# Substitutions in a minibinder against a Xanthomonadaceae NUDIX protein

The site on this NUDIX domain-containing protein from Xanthomonadaceae posed a mixed chemical problem. Its strands carried aromatic and aliphatic side chains, which favor burial, while charged residues and loop backbone nearby called for polar partners or water. A 70-residue helical minibinder had to accommodate both.

Target sequence: MHERVAAHLAAMVPIENERGARLLSIKEIDETAAEVLPVAFSLVIGRHSSGYLLVRNTRRGIWELPGGFIDAGESARQCATRELKEESGQHVANLRWRAALEIEVECGSTARTVYGALYCTDIDTPSNFSGNSEIGAIGFWPESELPVEVSAIDKALLSYYA

Starting binder: MKSKKEQIIELFKDFMAKFLALGFEPPPPDFVEAYKKAEKMSEEELIKVSKKFGKKYKLFKKKLEKILNQ

In silico complex, binder last:
């Protein structure tokens, strides 16, 4: 299973999203080993029996994994917990580290690497979420029935870890 | 080996890359303008402009202060 899925994702990278950012690799190193990387953001794959948690960004009108920038003085795990709550209303005690993400971004004539932290969690009893100014809706989607407008990088991460 | 100006330019590049990577927050137009002009500014001018963004962004402020207090 793991080797087959890893070979499939390797054939898929680099994956470019709608803003031109490219997922170059998924680094399956442990969380402690990832501390040497300048991780800038966290993402969460939330699993429920009905499917995977996605949130709808009101500004961009797309579905994406919950996540966001790591605040000053905040760990990647604390960021993942905070963003999951803020963007979806979900409170979990069982965030599991999954991988470090390597994203390449072209800034003018130079390319820069942005690293991310990927966490997974089980959401057994989802909390209600009425939205906020940033997120207009949440949903649990089977991997085979994702909504039409899903971020390309997030879709690939779900495909790899679904 | 990097001057304060060079380090501040790197800070702008790092923040621009963060804005562009997954789109969690769009870069404000005044940030984009400062980013584009940073290499043409004197070190003194760049420090002044950068403090404006330190007021907006806690992480930018923290990193800027580290550069300035070397």
């Amino acid at each position: 299973m793991h080797e087959r899925v890893a070979a499939h994702l390797a054939a898929m990278v680099p994956i470019e999203n709608e803003r031109g950012a490219r997922l170059l690799s998924i680094k399956e190193i442990d969380e402690t080993a990832a501390e040497v990387l300048p991780v800038a953001f966290s993402l969460v794959i939330g699993r429920h029996s009905s499917g995977y948690l996605l949130v709808r960004n009101t500004r961009r009108g797309i579905w994406e994994l919950p996540g966001g920038f790591i605040d000053a003085g905040e760990s990647a795990r604390q960021c993942a917990t905070r963003e999951l709550k803020e963007e979806s209303g979900q409170h979990v005690a069982n965030l599991r580290w999954r991988a470090a993400l390597e994203i390449e971004v072209e800034c003018g004539s130079t390319a820069r690497t942005v690293y991310g932290a990927l966490y997974c969690t089980d959401i057994d009893t989802p909390s209600n979420f009425s939205g906020n100014s940033e997120i207009g809706a949440i949903g649990f989607w089977p991997e085979s029935e994702l909504p039409v407008e899903v971020s390309a990088i997030d879709k690939a991460l779900l495909s790899y870890y679904a | 080996m990097k001057s304060k100006k060079e380090q501040i330019i790197e800070l702008f590049k790092d923040f621009m890359a963060k804005f562009l990577a997954l789109g969690f927050e769009p870069p404000p137009p005044d940030f984009v303008e400062a980013y584009k002009k940073a290499e043409k500014m004197s070190e003194e001018e760049l420090i002044k402009v950068s403090k404006k963004f330190g007021k907006k962004y806690k992480l930018f402020k923290k990193k800027l202060e580290k550069i300035l207090n070397q």

All structures and binding effects were computational predictions, not experimental measurements. Each variant carried one binder substitution and was compared with the baseline, the best design up to that point.

## K63N

Binder K63, in helix 4, had no stable contact with the target. For K63N, predicted binding was far higher, and the variant became the baseline.

N63 made no stable contact either, but the pose shifted. Binder D14, A17 and K18 gained packing against target R112, C107 and V114, respectively, while binder E10 and K13 left R112. Relief of repulsion between K13 and R112 may have helped, although the contacts did not explain how N63 caused the shift.

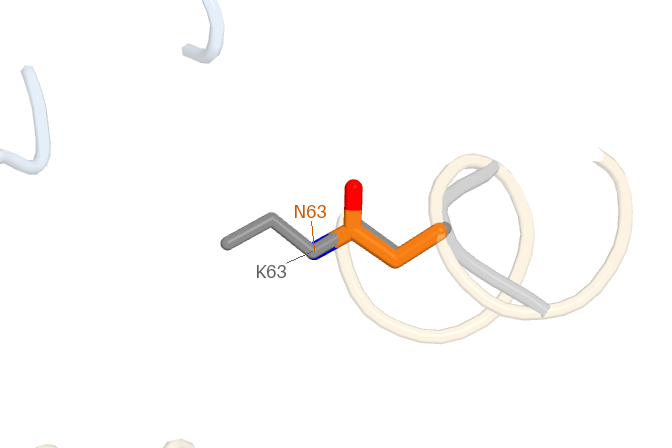
K63N, with the old binder overlaid on the new pose; close-ups show old side chains in gray, new ones in orange and target residues, when close enough, in blue. Each close-up shows one of several predicted models, with close polar atoms joined by dashes; the discussion ignores those that don't recur across predictions.

## F31R

Binder F31, in helix 2, made no lasting target contact. F31R weakened predicted affinity and was not kept.

R31 also lacked target contacts. Elsewhere, binder K18 lost target F69, binder E10 regained its salt bridge with target R112, and binder K58 packed against target A72. Replacing an aromatic ring with a charge may have disturbed the binder's own packing.

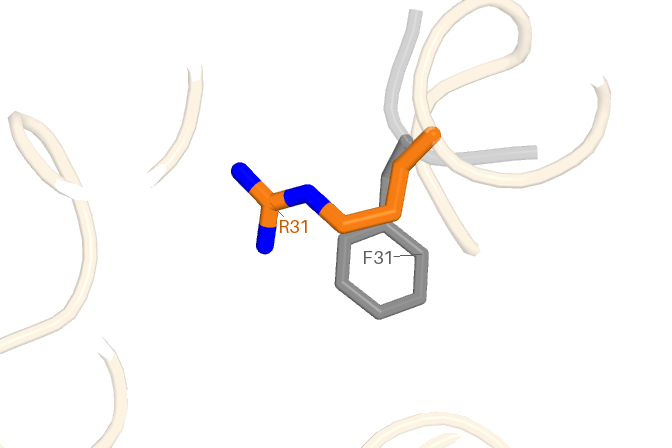
F31R, with no target residue near enough to draw.

## K58R

Binder K58, in helix 4, packed against target I70, shared a backbone-to-backbone hydrogen bond with it, and hydrogen-bonded to the backbone of target E74. K58R seemed to diminish modelled affinity sharply and was discarded.

The variant could not be placed reliably on the target. Arginine preserved the charge, so its broader guanidinium group may have fitted this loop poorly.

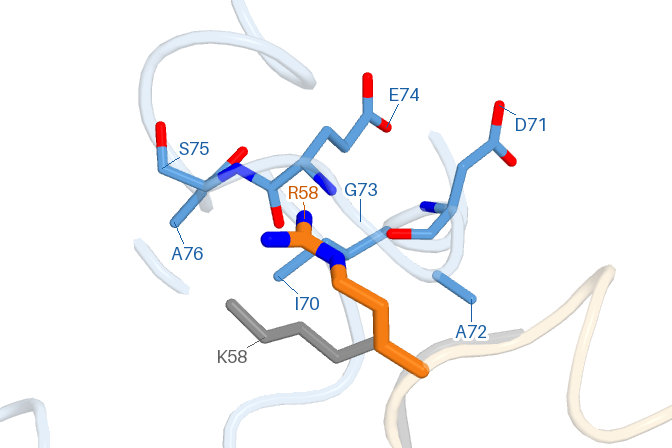
K58R overlaid on the earlier design's pose, beside target I70 through A76.

## E25A

Binder E25, in the loop after helix 1, rested against target F69. Against the baseline, the E25A variant lost heavily on predicted affinity.

No dependable pose emerged. Alanine removed both the negative charge and most of the side chain available to meet the ring, and either loss could have mattered.

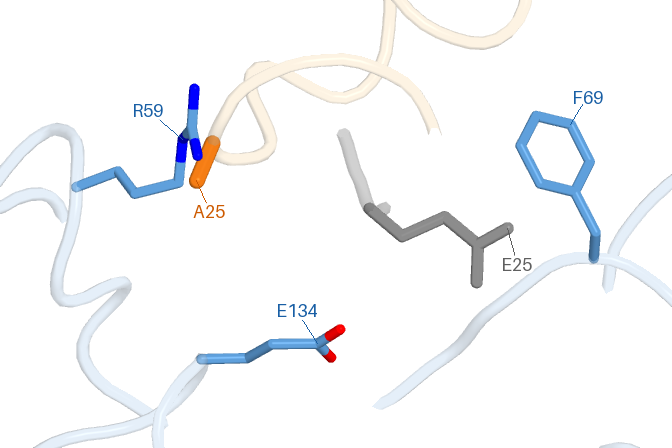
E25A overlaid on the earlier design's pose, with target R59, F69 and E134.

## E25R

Binder E25, still in contact with target F69, was next replaced by arginine. With E25R, the modelled complex seemed much more loosely bound, and glutamate was retained.

The binding mode was again uncertain, so a long side chain alone was not enough. Both substitutions removed a carboxylate near target R59, suggesting a role for negative charge, although no salt bridge between them was seen.

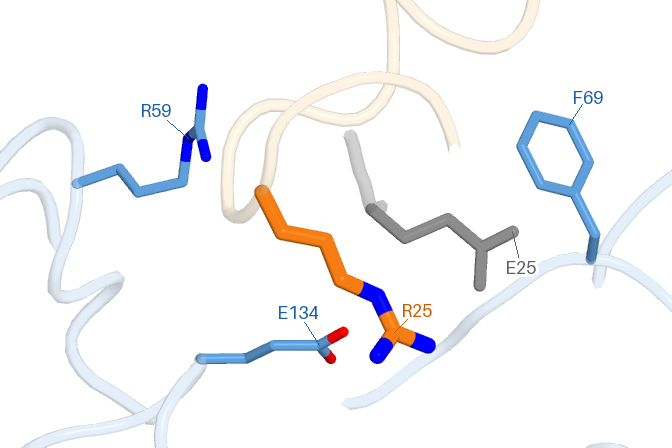
E25R overlaid on the earlier design's pose, with target R59, F69 and E134.

## K58P

Proline replaced binder K58, the partner of target I70 and E74. For K58P, predicted binding was far lower, and lysine stayed.

P58 only grazed target A72. The pose shifted, returning binder E10 and K13 to target R112 and undoing the helix 1 packing gained with K63N. Proline lacks both an amide hydrogen and a side-chain amine. Together with K58R, this suggested that the target loop suited lysine's particular reach and hydrogen-bonding geometry.

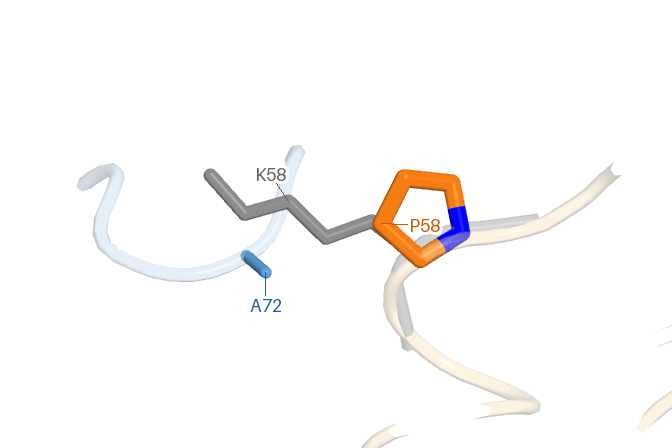
K58P near target A72, with the old binder overlaid on the new pose.

## K56R

Binder K56, in helix 3, formed a salt bridge with target D71 and a backbone-to-backbone hydrogen bond with target A72. K56R greatly weakened predicted affinity and was dropped.

R56 held no stable contact. In the shifted pose, binder E10 and K13 again met target R112, while binder D14, A17 and A21 lost packing against target R112, C107 and V105. As at position 58, side-chain shape appeared to matter in addition to charge.

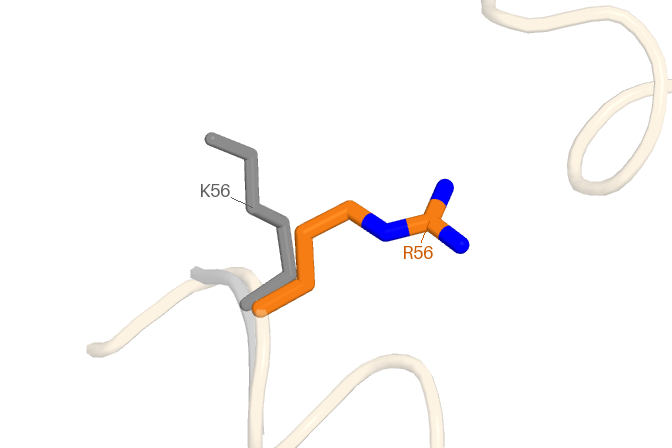
K56R, with the old binder overlaid on the new pose and no target residue near enough to draw.

## K18I

Binder K18, in helix 1, packed against target F69 and V114. K18I seemed to enhance modelled affinity, and the variant became the baseline, carrying N63 with it.

I18 kept both partners, while binder P26 lost its packing against target R59. Isoleucine probably suited this nonpolar patch because it supplied hydrocarbon surface without bringing along a charge that needed water.

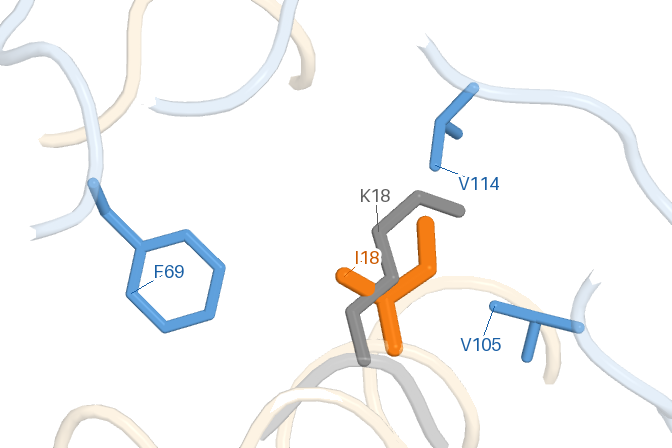
K18I with target F69, V105 and V114.

## L22F

Binder L22, in helix 1, packed against target F41 and F69, and its backbone hydrogen-bonded to target R19. Against the baseline, the L22F variant roughly tied on predicted affinity and was not adopted.

F22 kept both aromatic partners and also reached target A21, I103, V105 and V114. Its hydrogen bond to target R19 was absent, while binder G23 gained one to target R59. The pocket apparently had room for a ring, but broader contact brought no clear benefit.

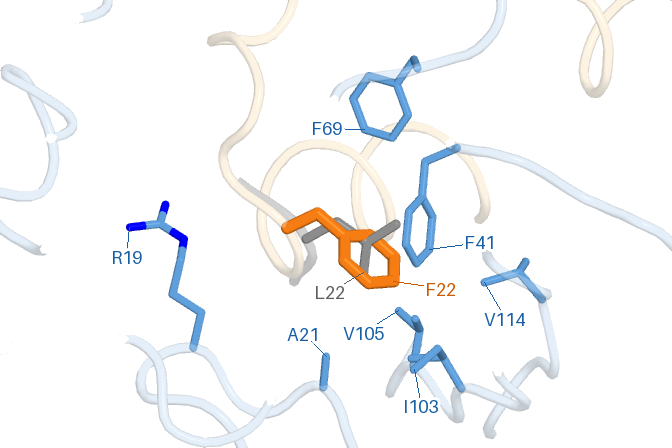
L22F with target R19, A21, F41, F69, I103, V105 and V114.

## V32I

Binder V32, in helix 2, had no persistent target partner. With V32I, the modelled complex seemed about as tightly bound, and valine remained.

I32 likewise made no stable contact, consistent with a conservative change outside the interface.

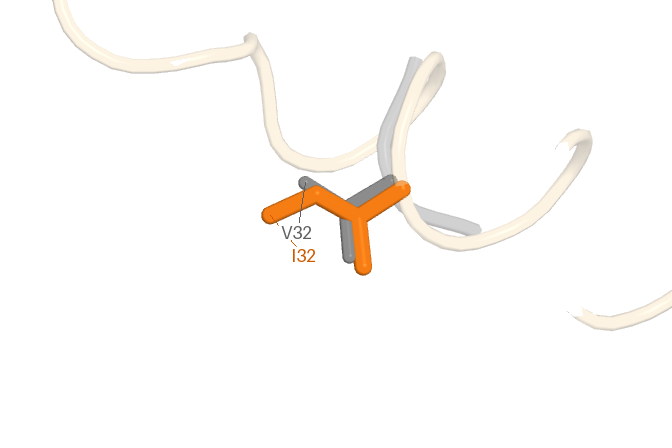
V32I, with no target residue near enough to draw.

## F24T

Binder F24, in the loop after helix 1, lay against target F41, L43, G67, G68 and F69. For F24T, predicted binding was far lower, and the substitution was rejected.

T24 retained only target G68. Glycines leave backbone exposed for a flat ring to cover, and the small, polar threonine probably could neither cover that surface nor reach the hydrophobic side chains around it.

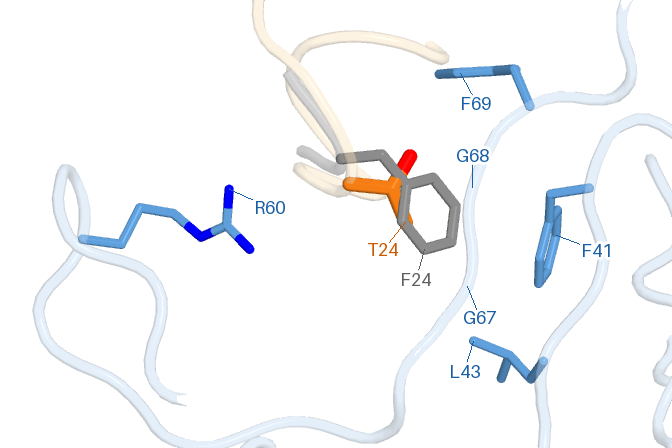
F24T with target F41, L43, R60, G67, G68 and F69.

## G23A

Binder G23, just after helix 1, made only slight contact with target R19. G23A left predicted affinity about as it was and was not carried forward.

A23 packed against target R19, and its backbone hydrogen-bonded to target R60. Backbone hydrogen bonding to R19 moved from binder A21 and L22 to binder L20, so gains and losses may have cancelled.

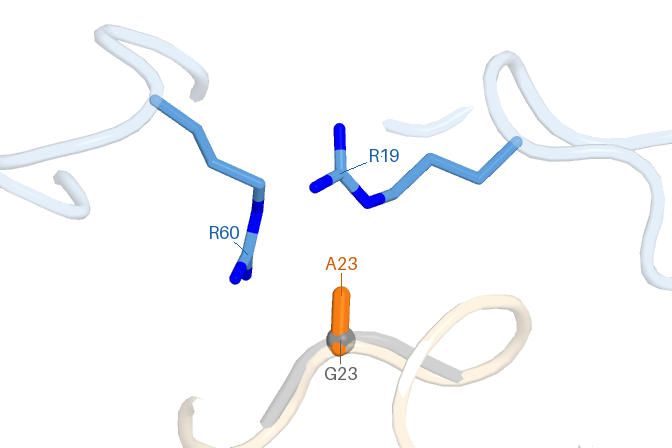
G23A with target R19 and R60.

## K13Y

Binder K13, in helix 1, brushed target C107. K13Y seemed to leave modelled affinity essentially intact, and the baseline stood.

Y13 was equally peripheral. K13 had already left target R112, so there was probably little repulsion to relieve.

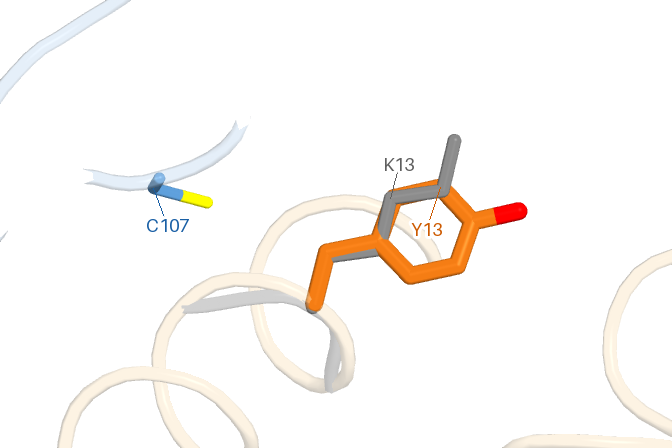
K13Y with target C107.

## F19T

Binder F19, in helix 1, packed against target F69. Against the baseline, the F19T variant lost on predicted affinity and was set aside.

T19 still touched target F69, but binder L22 and Y57 lost that partner, and L22 also lost its hydrogen bond to target R19. New contacts from binder D14, F15 and I18 to target C107, F69 and V105, respectively, did not compensate. The F19 ring may have organized the side chains surrounding F69.

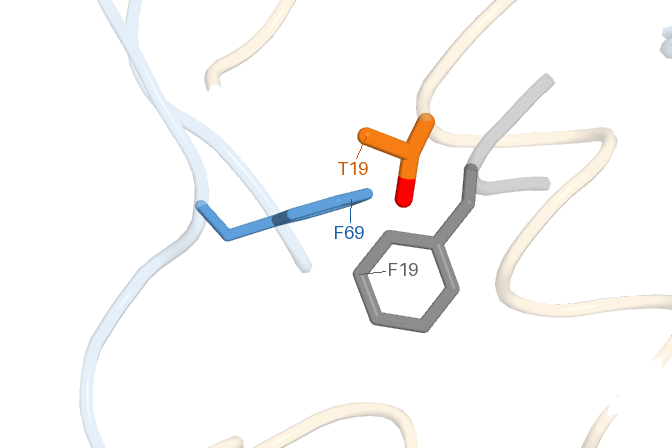
F19T with target F69.

## L22A

Alanine replaced binder L22, which contacted target F41, F69 and R19. With L22A, the modelled complex seemed much more loosely bound, and leucine was kept.

A22 preserved the backbone hydrogen bond to target R19 and the contact with F69, but no longer reached F41. Binder P26 regained target R59. Since phenylalanine was tolerated, this pocket appeared to need more hydrophobic bulk than a methyl group supplied.

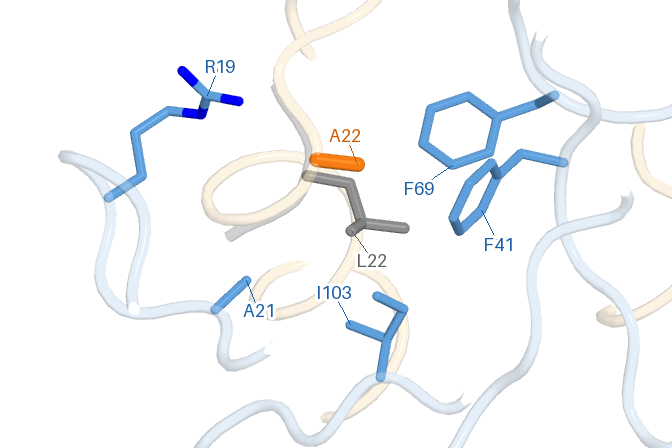
L22A with target R19, A21, F41, F69 and I103.

## L20T

Binder L20, in helix 1, lay at the fringe of target R19. For L20T, predicted binding was about steady, and the baseline was unchanged.

T20 remained marginal, while binder I18 gained target V105 and the backbone of binder G23 hydrogen-bonded to target R59. Position 20 was probably too peripheral for its polarity to matter much.

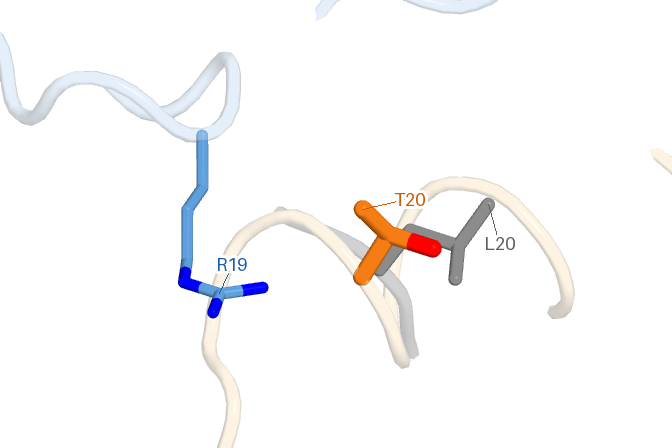
L20T with target R19.

## The best design

The best design combined K63N and K18I. It had a confidently modelled interface and far higher predicted binding than the starting binder.

Final binder: MKSKKEQIIELFKDFMAIFLALGFEPPPPDFVEAYKKAEKMSEEELIKVSKKFGKKYKLFKKNLEKILNQ

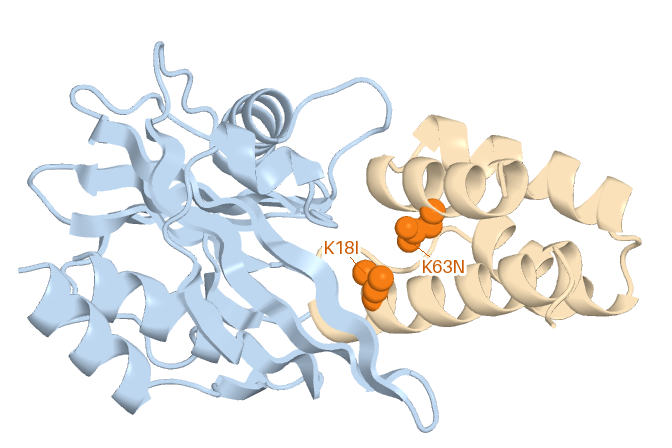
The final complex, with the target in pale blue, the binder in pale orange and the substituted side chains as orange spheres.

## What the predictions favored

The predictions favored a hydrophobic cluster around target F41 and F69: isoleucine over lysine at binder position 18, phenylalanine at 19 and 24, and leucine or phenylalanine at 22. Helix 1 extended this interface, with binder D14 salt-bridged to target R112, binder A17 against target C107, and binder A21 hydrogen-bonded through its backbone to target N17 and R19.

Beside the target loop from I70 to E74, lysine was preferred at binder positions 56 and 58, where the final model showed hydrogen bonds to the target backbone. Binder E25 and F31 were best left in place, and asparagine was favored at 63, apparently for indirect reasons. Binder positions 13, 20, 23 and 32 each tolerated the one substitution tried.

The changes to avoid, by these predictions, were small side chains at binder positions 19, 22 and 24, loss of the glutamate at 25, arginine at 31, 56 or 58, and proline at 58.